The target, a NIPSNAP protein from Actinomycetes or possibly one domain of it: MPRTTQLRTYTIKPEMLDAWLGLWHTEIVPLRRAHGFEIGLAWVDREHSRFVWLIAYDGEDGFAAANARYWNSPERERMPLQPEDYLVGSEVRDVEPA

The starting binder, an antibody Fv: VH: QVQLVQSGAEVKKPGSSVKVSCKASGGTSKYYQVSWVRQAPGQGLEYLGYIKPEYGKINYNEKFKGRVTITADKSTSTAYMELSSLRSEDTAVYYCARAPLTGKPGEKSSEVWGQGTMVTVSS VL: DVVMTQSPLSLPVTLGQPASISCRSSQSLVKRYGFDYLNWFQQRPGQSPRRLIYKVSNLSSGVPDRFSGSGSGTDFTLKISRVEAEDVGVYYCMQTFEAQRTFGQGTKLEIK

The predicted pose of the binder on its target:
């Protein structure tokens, strides 16, 4: 399967932004990497409570299969982070290097 | 406004399978959860499982281990619940419920329920 | 499994008076950052259930504000400030702390 790179743009509940950033660094990033994802740059726009990041996967089974394994893993189940507690909105775009 | 319409009532024999559909209309977000709940006649609510289609995340109630399968077809906005090896104790109304996983700031969360599907298992 | 226990199981109430339903969980429903994962549902006679309250105290869309929820940890309460005829039905709590959800046994609210 070809490499899939996604640009993810999340609108975060303003009161949850700092908690989201902490959990993203300590919980999401390590577990995503353990599942074979590459984590690119990430940015926060505090004025609009937005979080933007890059995630990629180039395994033969493809991004969708790897994503399902991540979401169904015991470690994700135990993670103290449910998206609906933090996110107002989410946009995901497939992107490629310029 | 999201609306959920379930497939019609079914009469089944023990040992057979049933597959109930739950079609959504009016939803705009691809980030949602569909839950399945049943209610035997005169009894309370019992959780069966859920699916988050965009993530491929699924959970099943361990009580139904190996007998329940939950799927979704994103192209038709339809979720399915299949229960196999039916027993008379599986006679119940089966409900689907759908909720968005995200919402705008200050917006109250909403959860919509289907009308229910009666499944009767009789010998 | 997390066991949810409701009391009372039958609740006759006079129209216009308050009502209170208790729900206790077999383990704490609090996750990091203080969220409690307890929902309340109403099922009117002959109808599908509807969610009234999520995460202890947040009213679902379209639910009148005479309903309120409170509690933390293992003990939770649903209150109706003034019972109306349309409130007749069965009320359930449900934990969402674990992926495997569990319901309480239900509380039947009736008008005296």
């Amino acid at each position: 399967m070809p490499r899939t790179t996604q640009l993810r743009t999340y609108t975060i509940k303003p009161e949850m932004l700092d908690a989201w950033l902490g959990l993203w660094h300590t919980e999401i990033v390590p577990l995503r990497r353990a599942h074979g994802f590459e984590i690119g740059l990430a940015w926060v726009d505090r004025e609009h409570s937005r979080f933007v990041w890059l995630i990629a996967y180039d395994g033969e089974d493809g991004f969708a299969a790897a994503n399902a394994r991540y979401w169904n893993s015991p470690e994700r189940e135990r993670m103290p982070l449910q998206p609906e507690d933090y996110l107002v909105g989410s946009e995901v775009r497939d992107v490629e290097p310029a | 406004q999201v609306q959920l319409v379930q497939s019609g009532a079914e009469v089944k024999k023990p040992g057979s399978s049933v597959k109930v559909s739950c079609k959504a209309s009016g939803g705009t977000s691809k980030y949602y959860q569909v839950s399945w709940v049943r209610q035997a006649p005169g009894q309370g609510l019992e959780y069966l499982g859920y699916i988050k289609p965009e993530y491929g995340k699924i959970n099943y109630n361990e009580k139904f281990k190996g007998r329940v399968t939950i799927t979704a077809d994103k192209s038709t906005s339809t979720a399915y619940m299949e229960l196999s090896s039916l027993r008379s104790e599986d006679t119940a109304v089966y409900y689907c419920a759908r909720a968005p996983l995200t919402g705008k700031p200050g917006e109250k969360s909403s959860e919509v329920w289907g009308q229910g599907t009666m499944v009767t298992v009789s010998s | 499994d997390v066991v949810m226990t409701q009391s009372p199981l039958s609740l006759p109430v006079t129209l216009g008076q308050p009502a209170s339903i208790s729900c206790r969980s077999s383990q704490s429903l609090v996750k990091r950052y203080g969220f409690d994962y307890l929902n309340w549902f109403q099922q009117r006679p002959g109808q599908s259930p509807r969610r009234l309250i999520y995460k202890v105290s947040n009213l679902s869309s379209g639910v009148p504000d005479r309903f309120s929820g409170s509690g933390s940890g293992t003990d939770f309460t649903l209150k109706i400030s003034r019972v109306e005829a349309e409130d007749v039905g069965v009320y359930y709590c449900m934990q969402t702390f674990e992926a495997q959800r569990t319901f309480g046994q239900g509380t039947k609210l009736e008008i005296k």

In the starting complex, the heavy chain (HC) places CDR-H2 against the target's helical residues Trp71, Asn72 and Glu77, while CDR-H3 and CDR-H1 meet the loop and strand running from Leu87 to Ser90. The light chain (LC), mainly through CDR-L1, covers a patch that includes Met16, Leu23, Glu27, Pro80 and Asp85.

Binder residues carry HC or LC, and residues without a prefix belong to the target. Numbering is sequential along each chain, not by an antibody scheme. All structures and binding outcomes are predictions, with no measurements behind them. Each variant is compared with the parent, meaning the best design so far.

Is the LC K31N variant predicted to bind less well than the parent? No, it is predicted to bind better. LC Lys31, in CDR-L1, only grazes Gln82, whereas asparagine rests against Pro80 and hydrogen-bonds to its backbone. The short amide seems better suited to this target loop. Nearby, LC Tyr33 trades Ala19 for Pro80, and LC Arg32 loses contact with Leu23. This variant becomes the parent.

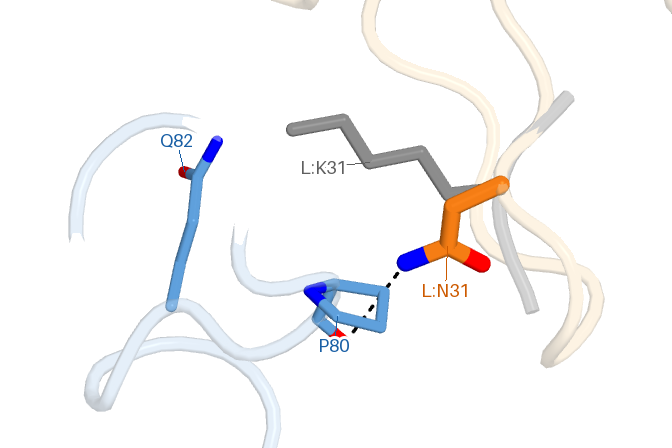
LC K31N beside Pro80 and Gln82, with the old side chain in gray, the new one in orange and target residues in blue. The close-ups each come from a single predicted structure, whose polar contacts are dashed; only those that persist from model to model count as bonds in the text.

How does the HC L101N variant fare against the target? It is predicted to fare far worse than the parent. HC Leu101, in CDR-H3, makes only marginal contact with Glu84, and the variant cannot be placed reliably. So little contact does not explain the loss, though leucine may help hold the loop in shape.

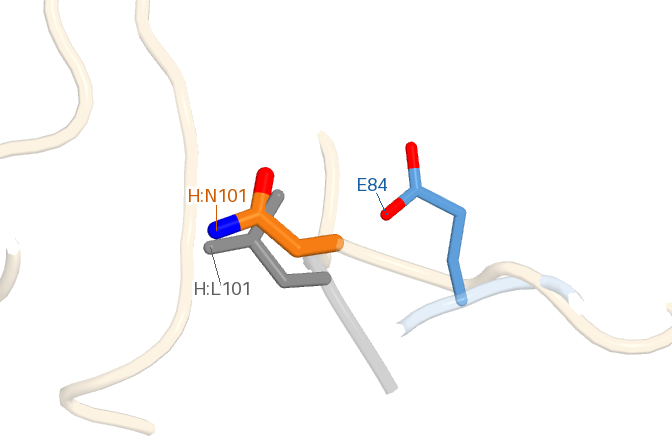
HC L101N near Glu84, with the variant laid onto the parent's pose.

Is binding preserved in the LC A99V variant? Yes, predicted binding is essentially preserved. Alanine and valine at this CDR-L3 position both lie against Glu77, and HC Lys57 gains packing there too. The two extra methyl groups appear to fit without adding much, so the parent stays.

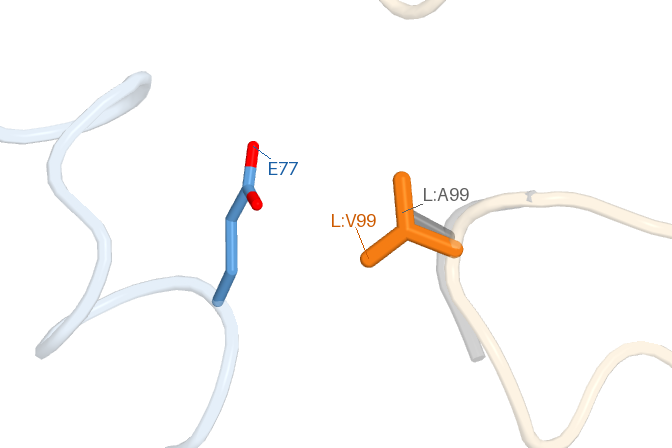
LC A99V beside Glu77.

Does HC G56R leave the computed affinity intact? No, computed affinity drops. The CDR-H2 backbone keeps its hydrogen bond to Asn72, and arginine adds contact with Ala68, so the contacts alone do not account for the drop. Glycine may allow a backbone shape that is costly for arginine.

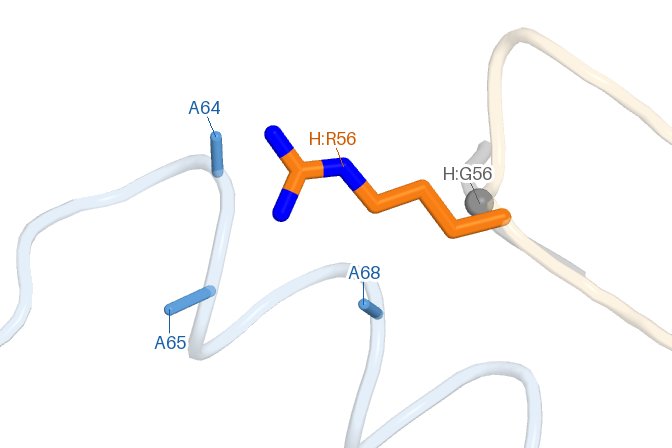
HC G56R with Ala64, Ala65 and Ala68.

Could HC K57E boost predicted binding? No, it is expected to reduce binding sharply. HC Lys57, in CDR-H2, lies along Trp71 and Asn72 and forms a salt bridge with Glu77. The variant has no dependable pose, but reversing the charge would plausibly turn attraction to Glu77 into repulsion.

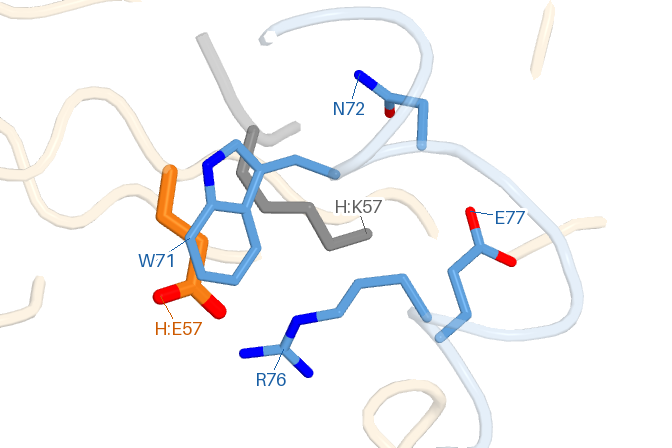
HC K57E with Trp71, Asn72, Arg76 and Glu77.

Is weaker binding expected from the LC A99R variant? Yes, weaker binding is predicted. Alanine sits against Glu77, while arginine hardly touches it despite the complementary charge. HC Lys57 gains a hydrogen bond to the Trp71 backbone, and HC Tyr31 loses its packing on Ser90. Since valine is tolerated, the position seems to prefer a compact side chain.

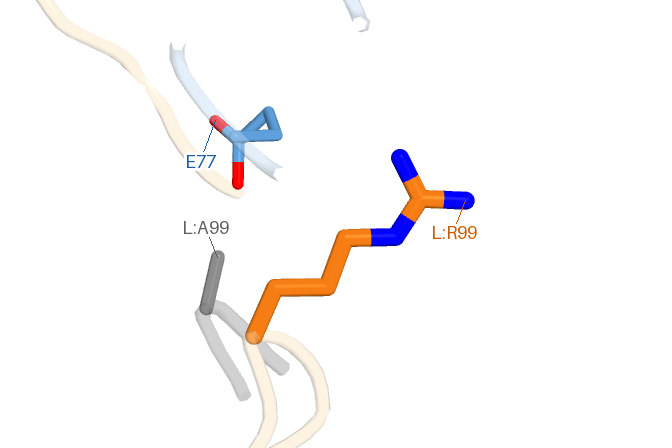
LC A99R beside Glu77.

How does the HC G103V variant compare with the parent? It fares better in the prediction. HC Gly103, in CDR-H3, shares a backbone-to-backbone hydrogen bond with Val88, whereas valine merely brushes that residue. The contacts do not explain the gain, although a branched side chain might usefully stiffen the loop. The substitution is carried forward.

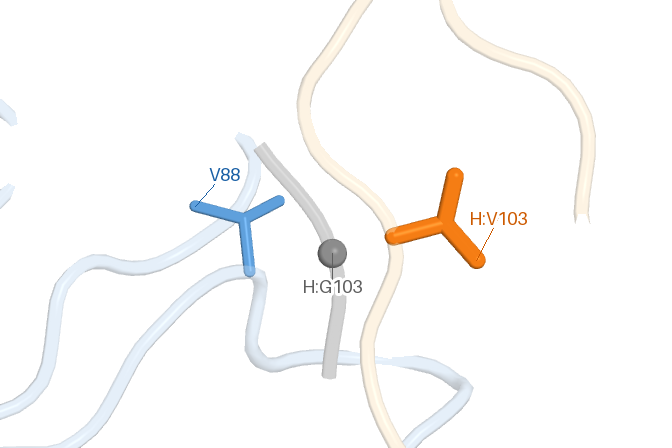
HC G103V next to Val88.

Is binding preserved in the HC Y31N variant? Yes, it is modelled as essentially unchanged. The ring of HC Tyr31, in CDR-H1, leans on Ser90, which the shorter asparagine scarcely reaches. That packing apparently contributes little. The parent keeps its tyrosine.

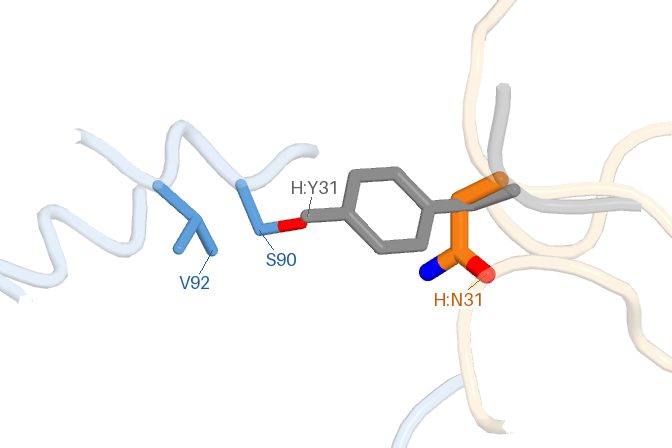
HC Y31N with Ser90 and Val92.

Does HC K57T leave the computed affinity intact? No, predicted affinity falls steeply, and no trustworthy pose emerges. Threonine is uncharged, so it cannot replace the salt bridge to Glu77, and it is probably too short to cover Trp71 and Asn72. Taken with HC K57E, this suggests that losing lysine is costly even without charge repulsion.

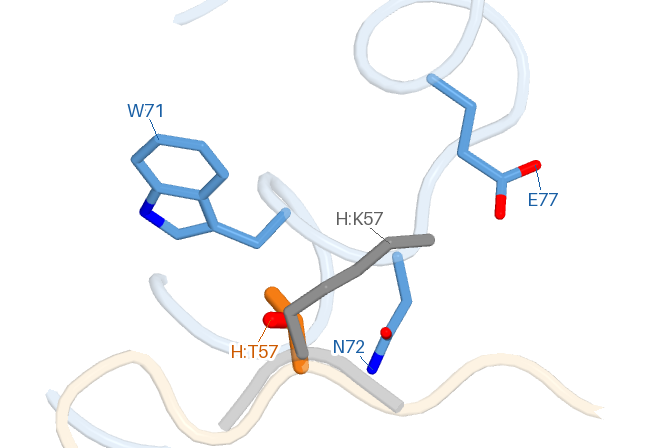
HC K57T with Trp71, Asn72 and Glu77.

Could HC Y55G strengthen modelled binding? No, much weaker binding is predicted. HC Tyr55, in CDR-H2, packs against Trp71, and with glycine there the binder's placement becomes uncertain. Removing the ring probably both uncovers the tryptophan and loosens the loop.

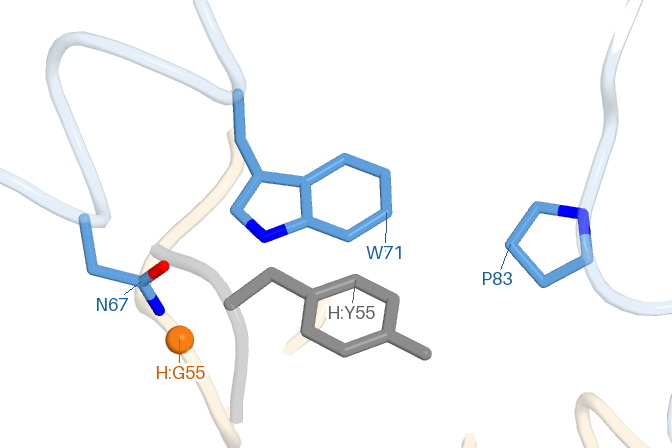
HC Y55G laid onto the parent's pose, with Asn67, Trp71 and Pro83.

Is the LC R32K variant predicted to bind less well than the parent? No, comparable binding is expected. LC Arg32, in CDR-L1, forms a salt bridge with Glu27 and rests on Pro80. Lysine keeps the Pro80 contact and the positive charge but not the bridge, which therefore seems dispensable. The parent is unchanged.

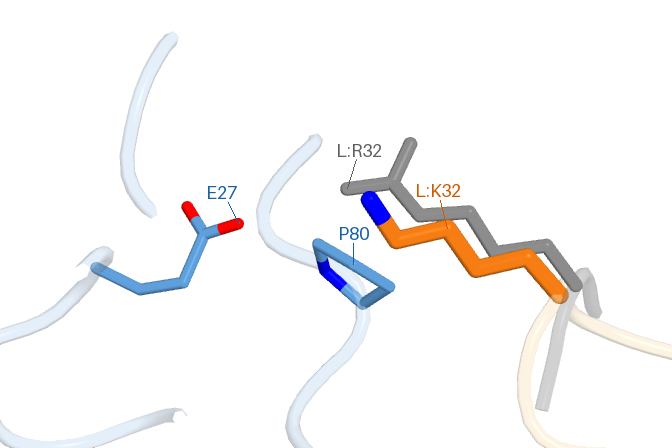
LC R32K with Glu27 and Pro80.

How does the LC F35K variant fare? It is predicted to fare worse. LC Phe35, in CDR-L1, contacts Met16, Asp85 and Tyr86, while lysine retains only Met16 and makes no salt bridge with Asp85. A broad ring appears to cover this partly hydrophobic patch better than a slender, charged chain.

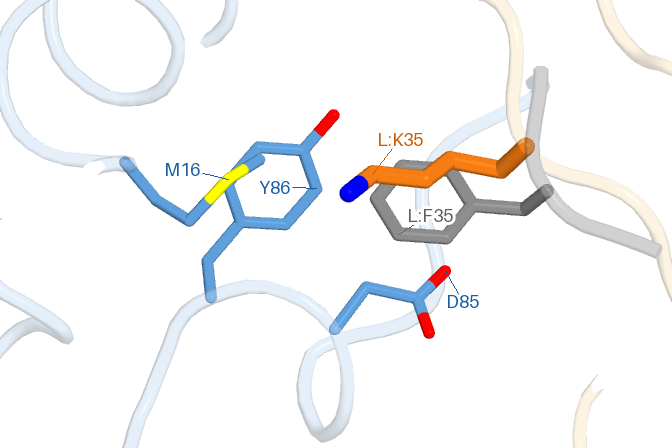
LC F35K with Met16, Asp85 and Tyr86.

Is binding preserved in the LC Y37K variant? No, computed binding is reduced. LC Tyr37, in CDR-L1, lies against Gln82 and Asp85 and hydrogen-bonds to the latter. Lysine replaces these contacts with a salt bridge to Asp85, and HC Lys52 gains another with Glu84. The two ion pairs apparently fail to repay the loss of tyrosine, perhaps because charged groups must shed water to pair.

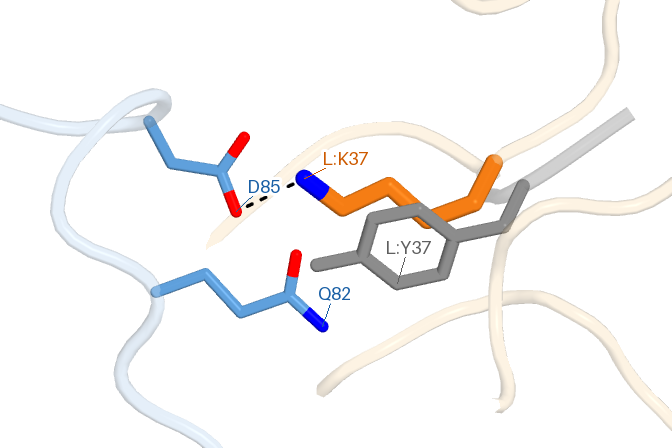
LC Y37K with Gln82 and Asp85.

Does HC T102F leave the computed affinity unchanged? No, predicted affinity actually rises a great deal. HC Thr102, in CDR-H3, touches Leu87 and Val88 and hydrogen-bonds to the Val88 backbone. Phenylalanine gives up that bond but spreads across Pro83, Glu84, Leu87, Val88 and Gly89. The HC Lys52 salt bridge to Glu84 also appears, but since it accompanies the loss with LC Y37K too, wider packing is the likelier explanation. This variant becomes the parent.

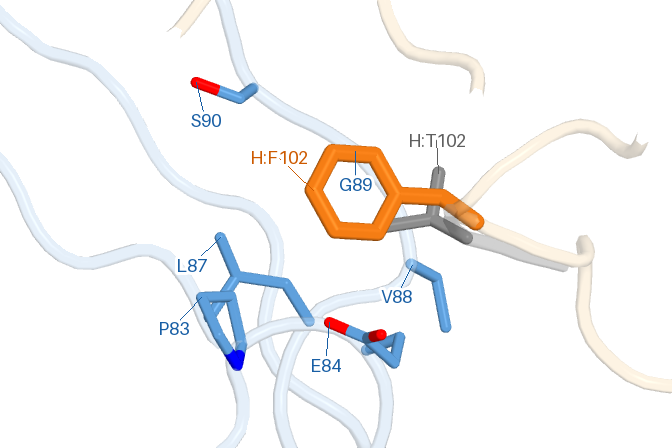
HC T102F with Pro83, Glu84, Leu87, Val88, Gly89 and Ser90.

Could LC R32F boost predicted binding? No, it is expected to weaken binding greatly. Arginine's contacts with Glu27 and Pro80 disappear, and phenylalanine finds no stable partner. The binder shifts, losing the packing of HC Tyr31 on Ser90, HC Lys57 on Asn72 and LC Tyr33 on Leu23. Because lysine manages without the salt bridge, the requirement seems to be a flexible, positive side chain that reaches Pro80.

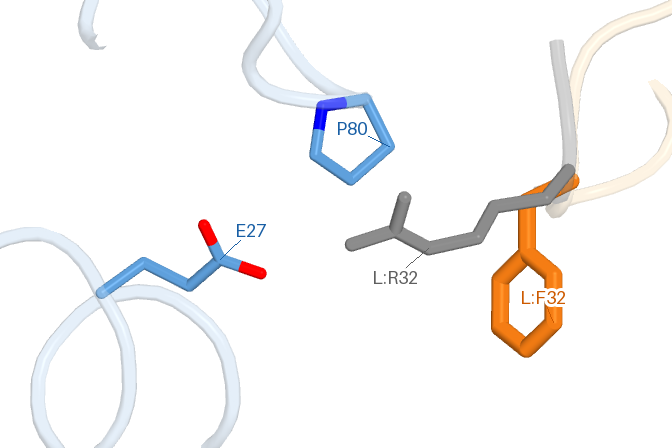
LC R32F with Glu27 and Pro80.

Is weaker binding expected from the HC Y31T variant? No, similar binding is predicted. In this parent, HC Tyr31 both packs against Ser90 and hydrogen-bonds to it. Threonine makes no lasting target contact, though HC Phe102 now reaches Ser90 and may compensate. As with asparagine, the tyrosine seems replaceable, but the parent stays.

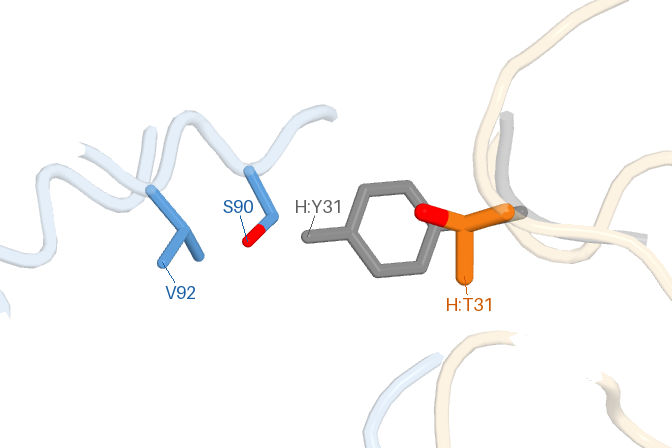
HC Y31T with Ser90 and Val92.

How does the LC Y33R variant fare compared with the parent? It is predicted to fare about equally. Tyrosine and arginine at this CDR-L1 position both contact Leu23 and Pro80. Arginine's long chain and flat tip can presumably stand in for the ring. The substitution is not carried forward.

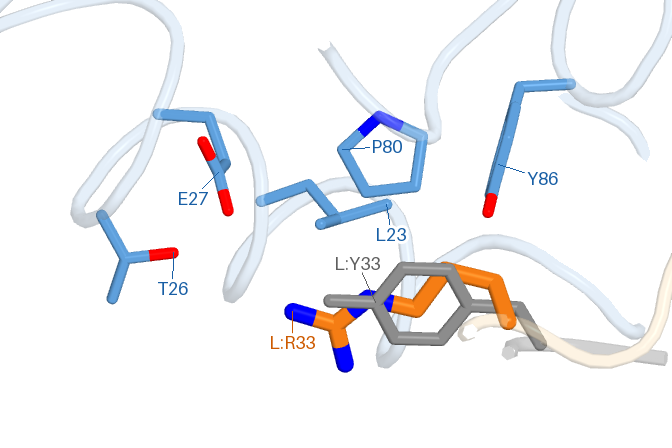
LC Y33R with Leu23, Thr26, Glu27, Pro80 and Tyr86.

The best design overall combines LC K31N, HC G103V and HC T102F, and is predicted to bind far better than the start, with a confidently modelled interface. Its sequence is: VH: QVQLVQSGAEVKKPGSSVKVSCKASGGTSKYYQVSWVRQAPGQGLEYLGYIKPEYGKINYNEKFKGRVTITADKSTSTAYMELSSLRSEDTAVYYCARAPLFVKPGEKSSEVWGQGTMVTVSS VL: DVVMTQSPLSLPVTLGQPASISCRSSQSLVNRYGFDYLNWFQQRPGQSPRRLIYKVSNLSSGVPDRFSGSGSGTDFTLKISRVEAEDVGVYYCMQTFEAQRTFGQGTKLEIK

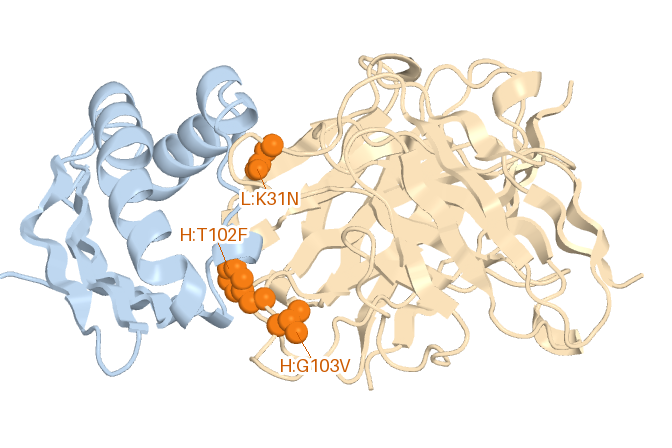
The whole final complex, with the target in pale blue, the binder in pale orange and the side chains that differ from the start as orange spheres.

On the heavy chain, the predictions favor aromatic rings at HC 102, across the surface from Pro83 to Gly89, and at HC 55, against Trp71. They also favor lysine at HC 57, where it can both pack and pair with Glu77. Glycine at HC 56, leucine at HC 101 and valine at HC 103 each outrank the one alternative compared, possibly through loop shape.

On the light chain, they favor asparagine at LC 31 for the Pro80 backbone, arginine or lysine at LC 32, aromatic residues at LC 35 and LC 37 around Asp85, and a small side chain at LC 99. HC 31 and LC 33 tolerate the replacements tried. The predictions argue against shortening HC Tyr55 or HC Lys57, putting asparagine at HC 101, or placing phenylalanine at LC 32. They also discourage trading close packing for positive charge simply because an acidic target residue is nearby.